# Mutating a nanobody against a bacterial PIN domain-containing protein

Target, a bacterial PIN domain-containing protein: MRYLLDTHAILWWRQDDPRLPHRIDALLQSTENEILFSQVSLWEIAIKRSLGKLKLEGSLEEFVDGLRNEQGFVMLPLDVSHFTRLETLPYHHGDPFDRLLIAQAMEIGAIAVTDDAAWKKYRVKTRW

Starting nanobody, numbered sequentially along the chain: EVQLVESGGGLVQAGGSLRLSCVASGIDIENGILAWYRQPPGNERDWVATIWGSATMYADSVKGRFTVSRDNAKNTLYLQMNSLEPEDTATYYCWDRLYEIWGQGTLVTVSS

Predicted complex (target, then binder):
Amino acid sequence: MRYLLDTHAILWWRQDDPRLPHRIDALLQSTENEILFSQVSLWEIAIKRSLGKLKLEGSLEEFVDGLRNEQGFVMLPLDVSHFTRLETLPYHHGDPFDRLLIAQAMEIGAIAVTDDAAWKKYRVKTRW
Amino acid sequence: EVQLVESGGGLVQAGGSLRLSCVASGIDIENGILAWYRQPPGNERDWVATIWGSATMYADSVKGRFTVSRDNAKNTLYLQMNSLEPEDTATYYCWDRLYEIWGQGTLVTVSS
Repeated sequence: MRYLLDTHAILWWRQDDPRLPHRIDALLQSTENEILFSQVSLWEIAIKRSLGKLKLEGSLEEFVDGLRNEQGFVMLPLDVSHFTRLETLPYHHGDPFDRLLIAQAMEIGAIAVTDDAAWKKYRVKTRW
Repeated sequence: EVQLVESGGGLVQAGGSLRLSCVASGIDIENGILAWYRQPPGNERDWVATIWGSATMYADSVKGRFTVSRDNAKNTLYLQMNSLEPEDTATYYCWDRLYEIWGQGTLVTVSS
């Protein structure tokens, strides 16, 4: 199965935060699943670090390297097709980060790992 | 200290208008991603409108009736609400997406 993490799921998993359900932790560890994280989430993380709202140990580069090389997660880059889908995406909420993540999930047919009920207003499968 | 403080709520007849204000302190709203949400009695908080730069976005239920705007000199976010309906009755909150901060809310009651 192919899964796309929302930004909080990425952070909670890296921090071993108890807000991440055990079943999601098991899902992320399974070798049968392809786990993706978006450059959109990296953009959000970078902004929040620059504002002092988010602290990571080490650099953003080290954080990304850990996700890719230690955990085997796949970085999902932005593509023109994601923006084309975003242009026609309904406004069920106005969060620009989440709207682009939703567009990416729809474009690649991924299941979103999120507890945000707003995602359920879109044609995206969610898991929490 | 970062704060958002809403005002301008009250009782209004259906078809009427109100303007809500949200005054920010400790942050500069000019470059923010700012939103209005509302929570009807006994229900979850629903998104209403977002402003980011010159872009404005609205929930379908309020499109054409509500206008979000800001005054950077006063560091204040506004929600102009026209053609109000009883279904618009809710506590209205302003929200800063990047700082993840809510205001205290202001109650709007629309009577039939």

All structures and binding effects described here come from computation, not from experiment.

Variant 1. A59→L leaves predicted affinity about unchanged. This CDR2 position only grazes target Y91, whether it holds alanine or leucine. Elsewhere, binder D46 gains a salt bridge to target K121, binder T50 trades packing on target G94 for a hydrogen bond to its backbone, and binder Y99 leaves target L51. These shifts bring no net benefit, so the starting nanobody remains the reference, the best design so far.

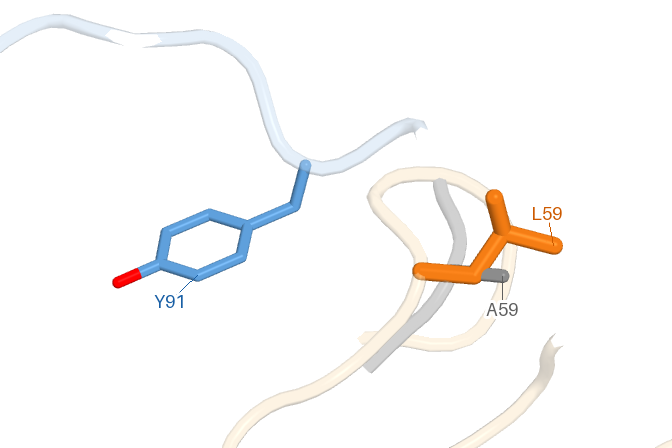
Binder mutation A59→L near target Y91, with the old side chain in gray, the new one in orange and target residues in blue. In every panel, a dashed line is a polar contact in that particular model; only those that persist from model to model count as bonds in the text.

Variant 2. S54→G + M57→K + E100→D is strongly disfavored by the calculation. In the reference, S54 of CDR2 makes no lasting contact, M57 lies against target Y91 and G94, and E100 of CDR3 forms a salt bridge with target K48. Lysine puts a charge where a nonpolar side chain sat, and aspartate shortens the acid. Either could matter, but the variant has no reliable binding geometry to inspect.

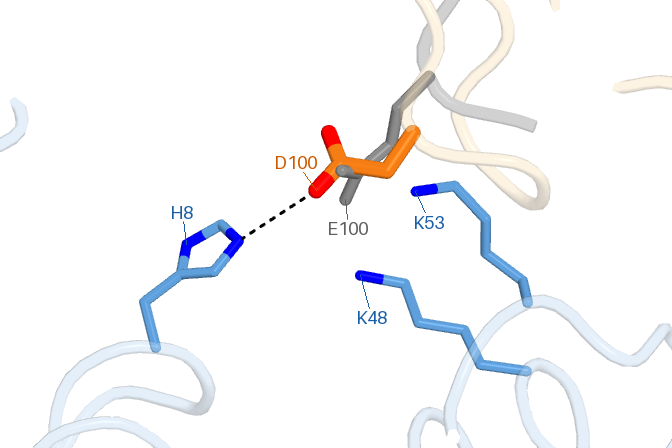
Binder mutation E100→D, with target H8, K48 and K53.

Variant 3. With I33→W, predicted affinity falls sharply. The CDR1 isoleucine rests on target P96 and F97, a nonpolar surface suited to a hydrocarbon side chain. Tryptophan is also hydrophobic but much larger, and the complex can no longer be modelled with confidence. The likely explanation is a lack of room.

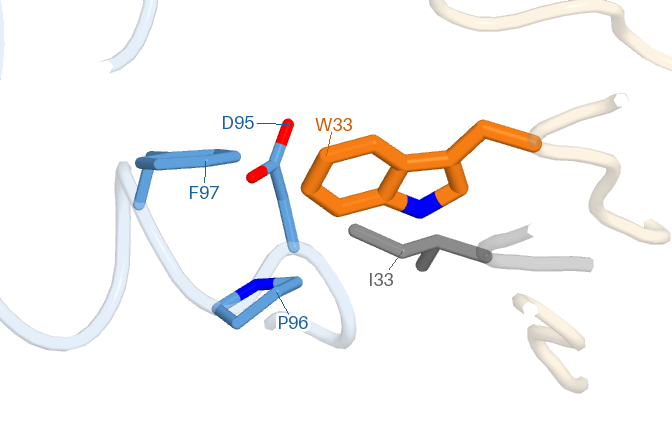
Binder mutation I33→W, with target D95, P96 and F97.

Variant 4. I33→V + Y58→L + Y99→S is predicted to be harmful. Valine, one carbon smaller than isoleucine, keeps target P96 but no longer reaches F97. Position 58 in CDR2 stays marginal to target Y91. In CDR3, Y99 packed against target L51 and made a backbone hydrogen bond with K53, whereas serine only leans on K53. Lost packing is a plausible cost, though it cannot be assigned to one mutation.

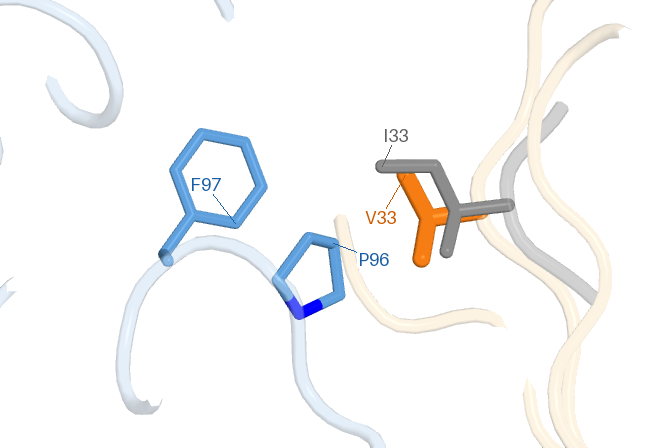
Binder mutation I33→V, with target P96 and F97.

Variant 5. R97→L makes little difference to predicted affinity. The CDR3 arginine forms salt bridges with target E44 and D95, but also sits near the positive charge of target K48. Leucine gives up both the attraction and the repulsion, packing on target D95 and F97, while binder T50 gains a hydrogen bond to the G94 backbone. Nonpolar contact appears able to offset the lost charge pairs. The reference is unchanged.

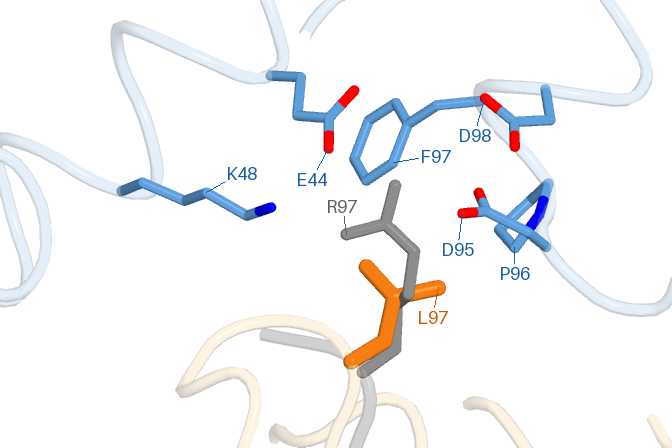
Binder mutation R97→L, with target E44, K48, D95, P96, F97 and D98.

Variant 6. For I33→F + T50→S + Y99→P, the calculation gives a large drop in affinity. No dependable pose emerges. Phenylalanine may crowd target P96 and F97, as tryptophan seemed to. Serine also removes a methyl group from the CDR2 residue facing target G94, and proline constrains the CDR3 backbone where it hydrogen-bonds with target K53.

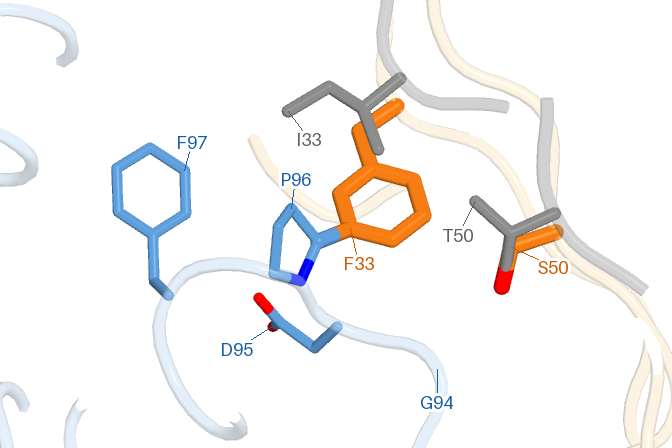
Binder mutations I33→F + T50→S, with target G94, D95, P96 and F97.

Variant 7. N31→D + R97→T + E100→D is predicted to be very harmful. N31 in CDR1 has no stable target contact, but binder R97 and E100 supply the reference's salt bridges to target E44, D95 and K48. Removing one charge and shortening the other side chain could undo all of these together. The pose is too uncertain to confirm this.

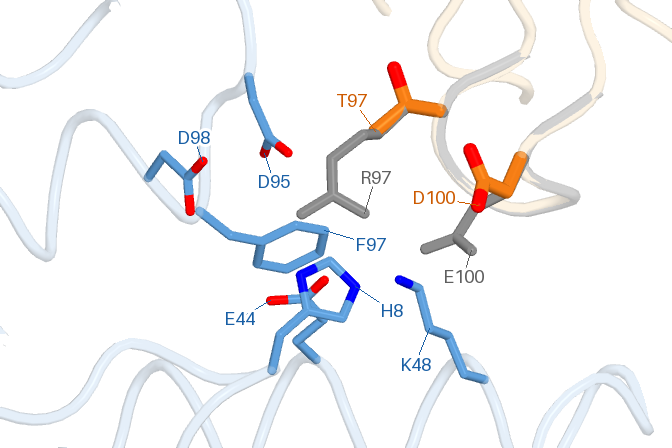
Binder mutations R97→T + E100→D, with target H8, E44, K48, D95, F97 and D98.

Variant 8. With Y99→D, predicted affinity rises. The tyrosine's packing on target L51 and backbone hydrogen bond with K53 give way to an aspartate that lies against K53 and forms a salt bridge with it. Next door, binder L98 moves off target L51 and F97 and onto K48. The D46 salt bridge and T50 hydrogen bond of variant 1 also appear, but they came with no gain there, so pairing an acid with K53 is the likelier cause. This variant becomes the reference.

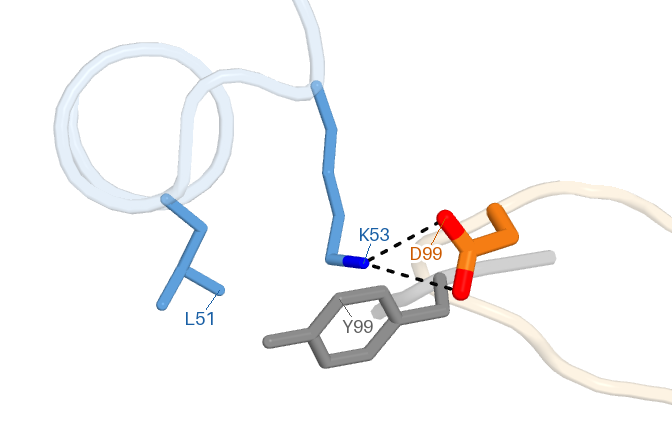
Binder mutation Y99→D, with target L51 and K53.

Variant 9. I27→A is predicted to be harmless, though no improvement. The CDR1 isoleucine only brushes target K53, and alanine makes no lasting contact. So peripheral a side chain apparently contributes little. The reference keeps I27.

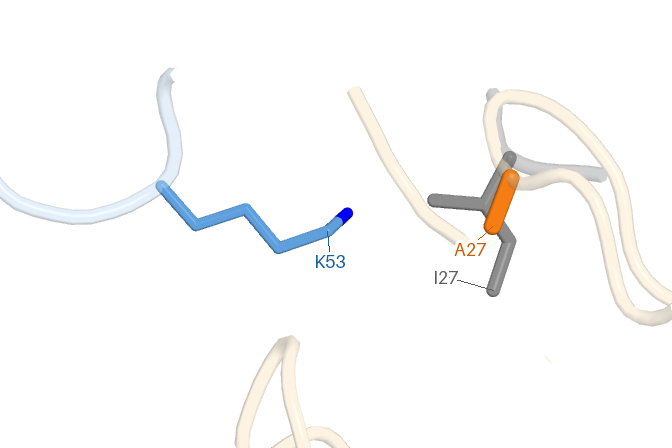
Binder mutation I27→A, with target K53.

Variant 10. I27→P + Y58→F + L98→S lowers predicted affinity steeply. Positions 27 and 58 have little contact before or after. The main change is in CDR3, where L98 packed against target I47, K48 and K53, and the small, polar serine only skims L51 and K53. Binder R97 adds packing on target E44. Lost hydrophobic contact at 98 is the leading suspect, although proline could also disturb CDR1.

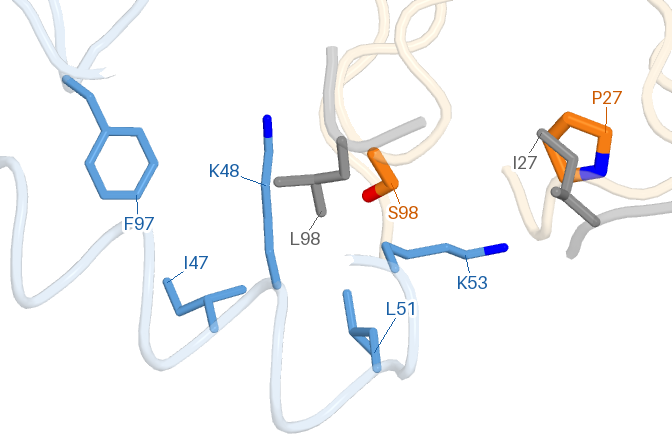
Binder mutations L98→S + I27→P, with target I47, K48, L51, K53 and F97.

Variant 11. The calculation strongly disfavors M57→I + R97→T + E100→D. Isoleucine preserves the contact with target Y91. Threonine still touches target D95 but forms neither of the arginine's salt bridges. Binder E100, which in this reference hydrogen-bonds to target H8 as well as pairing with K48, becomes an aspartate with no lasting contact. New packing of binder N31 on target L51 and binder W95 on target D95 evidently does not compensate.

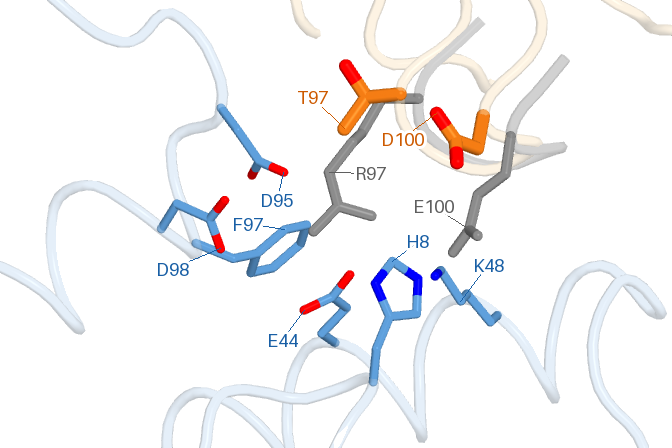
Binder mutations R97→T + E100→D, with target H8, E44, K48, D95, F97 and D98.

Variant 12. After D28→T + S54→G + D99→R, predicted affinity is much lower. Neither D28 in CDR1 nor S54 has a persistent target contact, while D99 pairs with target K53. Reversing that charge would set arginine beside lysine. This is a reasonable explanation, but without a trustworthy pose it remains a guess.

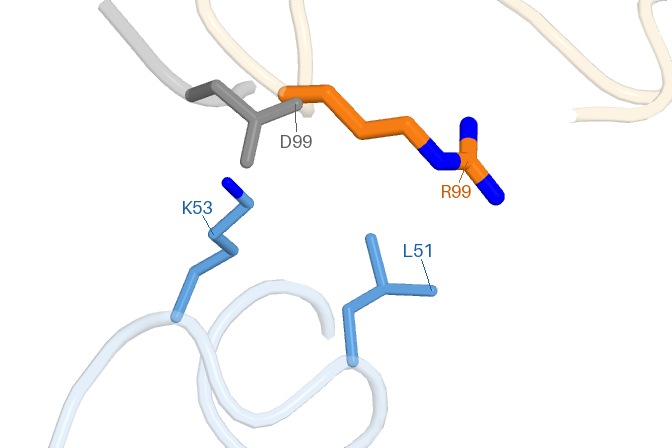
Binder mutation D99→R, with target L51 and K53.

Variant 13. T50→H + D99→E + E100→I is heavily disfavored by the calculation. Histidine exchanges the hydrogen bond to the target G94 backbone for one to D95, and packs on both residues. E99 keeps the salt bridge to target K53. I100 packs on target H8 and W12 but cannot make the glutamate's hydrogen bond or salt bridge. Further contacts appear, including binder R97 with target D98 and binder W95 with target H8. New contacts need not make a better interface, and these may reflect a shifted, less favorable fit.

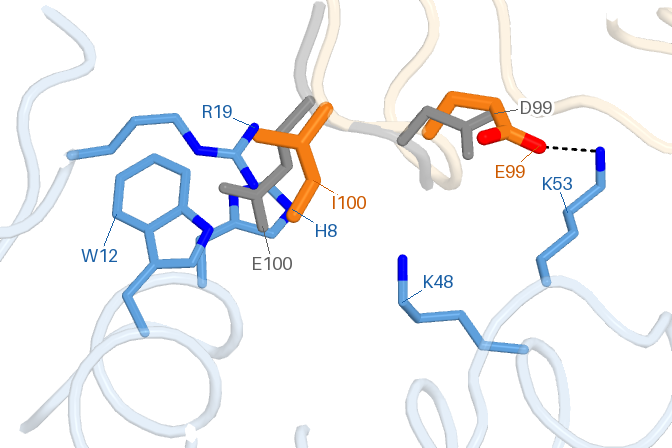
Binder mutations E100→I + D99→E, with the old binder laid onto the new pose and target H8, W12, R19, K48 and K53 drawn.

Variant 14. A59→L, now made alongside D99, is predicted to be helpful. As in variant 1, both side chains only graze target Y91, and the contacts do not explain the gain. A mutation that looks neutral in one background can be favored in another. The new reference carries Y99→D + A59→L.

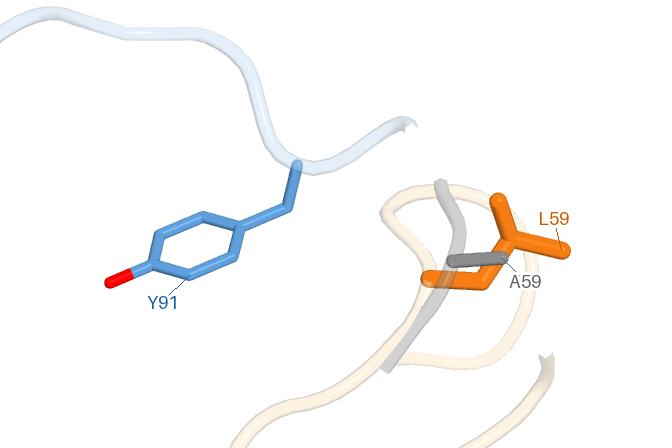
Binder mutation A59→L, with target Y91.

Variant 15. R97→Q makes predicted affinity fall. Glutamine packs on target D95 and hydrogen-bonds to it, but the salt bridges to E44 and D95 are gone. Leucine also lost them in variant 5, in an earlier background and at no net cost, but it added packing on target F97. Glutamine may fare worse because it offers neither the charge nor that nonpolar contact.

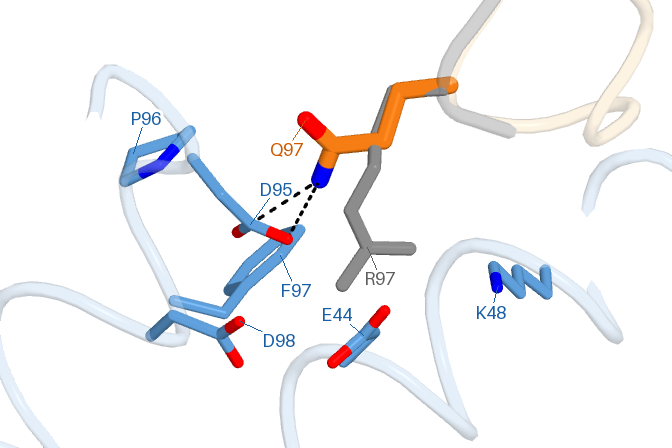
Binder mutation R97→Q, with target E44, K48, D95, P96, F97 and D98.

Variant 16. D28→T + L59→A + D99→R is predicted to be severely harmful. Position 28 remains out of contact, and alanine at 59 undoes the last gain. R99 lies against target L51 and has no salt bridge to K53. Binder L98 leaves target K48 and K53 for F97, and binder D46 loses target K121. The pattern fits a preference for negative charge at 99, though the reversion at 59 may share the cost.

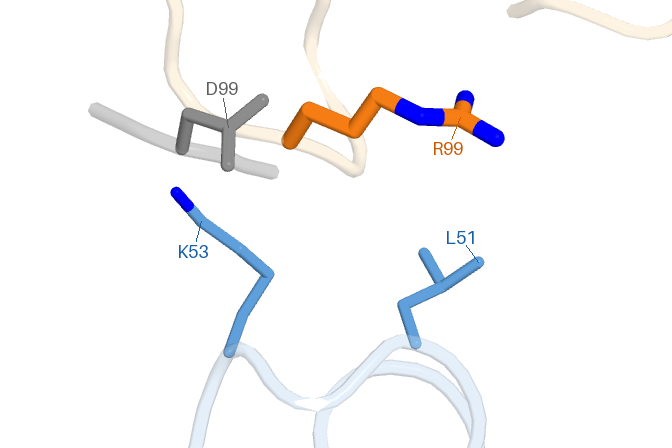
Binder mutation D99→R, with target L51 and K53.

Variant 17. M57→W + R97→K + L98→W is favored by the calculation. Where methionine touched only target Y91, W57 covers Y91, G94 and P96 and hydrogen-bonds to the G94 backbone. K97 retains the salt bridges to target E44 and D95, adds packing on F97, and is no longer close to the like charge of K48. W98 spreads across target E44, I47, K48, L51 and F97, where its broad ring can meet both nonpolar side chains and the carbon stems of charged ones. Binder I33 loses target F97, and binder W52 loses target W43. Wider coverage probably outweighs these losses, but no mutation can be credited separately. All three enter the reference.

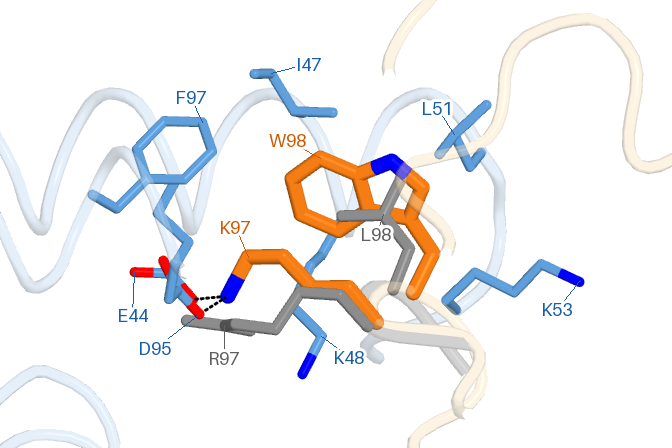
Binder mutations L98→W + R97→K, with target E44, I47, K48, L51, K53, D95 and F97.

Variant 18. With E100→D alone, predicted affinity falls. The glutamate hydrogen-bonds to target H8 and forms a salt bridge with K48, and aspartate holds neither contact. The charge is the same, so the missing methylene group suggests a problem of reach. It may also have contributed in variants 2, 7 and 11.

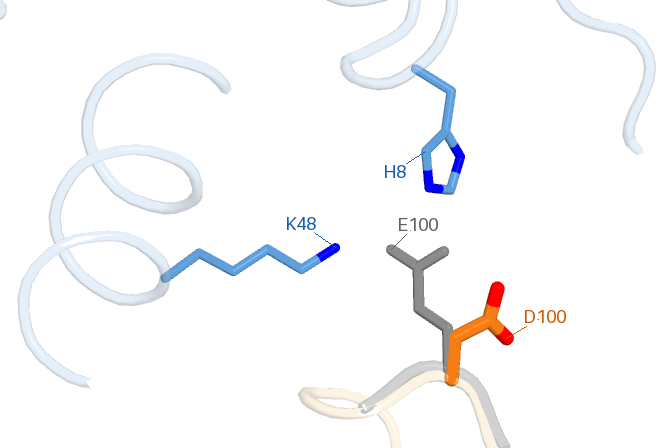
Binder mutation E100→D, with target H8 and K48.

Variant 19. E100→V brings a large fall in predicted affinity. Valine hardly meets target K48 and has no polar group for H8. Binder I33 and W52 gain packing on target F97, without rescuing the variant. Position 100 appears to need both length and negative charge, and the reference keeps its glutamate.

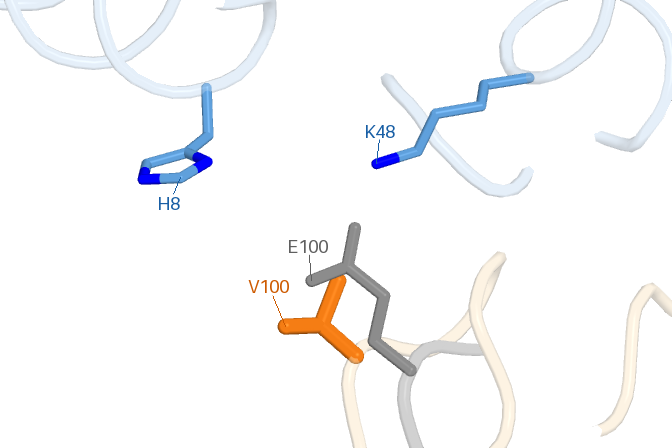
Binder mutation E100→V, with target H8 and K48.

The best design overall is variant 17, which differs from the start by M57→W + A59→L + R97→K + L98→W + Y99→D. It has a confidently modelled interface and is strongly favored over the starting nanobody by the calculation.

Final sequence: EVQLVESGGGLVQAGGSLRLSCVASGIDIENGILAWYRQPPGNERDWVATIWGSATWYLDSVKGRFTVSRDNAKNTLYLQMNSLEPEDTATYYCWDKWDEIWGQGTLVTVSS

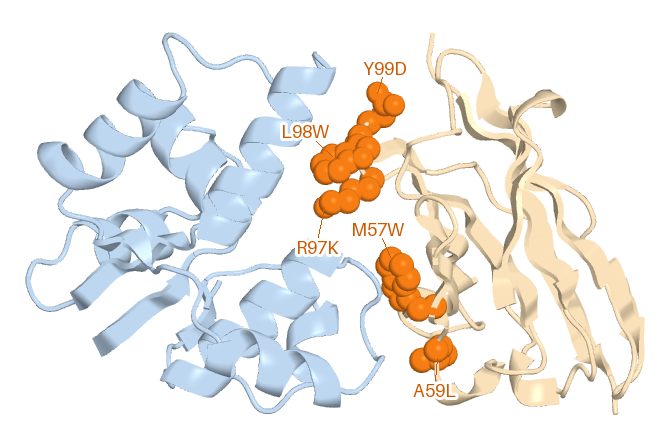
The whole final complex, with the target in pale blue, the binder in pale orange and side chains that differ from the start as orange spheres.

Against this target, the predictions favor a CDR3 that combines well-placed charges with a large hydrophobic side chain. Binder position 97 suits a basic residue bridging target E44 and D95, although leucine was tolerated in the starting background. Position 98 suits a bulky residue, tryptophan in the best design, against the helical surface around target I47, K48, L51 and F97. Position 99 favors aspartate opposite target K53, and position 100 favors glutamate, long enough to reach target H8 and K48.

The target loop from Y91 to G94, together with P96, is covered by binder W47, W52, W57 and I33, with hydrogen bonds from T50 and W57 to the G94 backbone. Framework D46 adds a salt bridge to target K121. Leucine at binder position 59 is favored once D99 is present, for no evident structural reason.

The calculations argue against tryptophan at binder position 33, glutamine at 97, and a shorter or nonpolar residue at 100. Phenylalanine at 33, threonine at 97, serine at 98 and arginine at 99 also look unfavorable, though each was tested only alongside other mutations.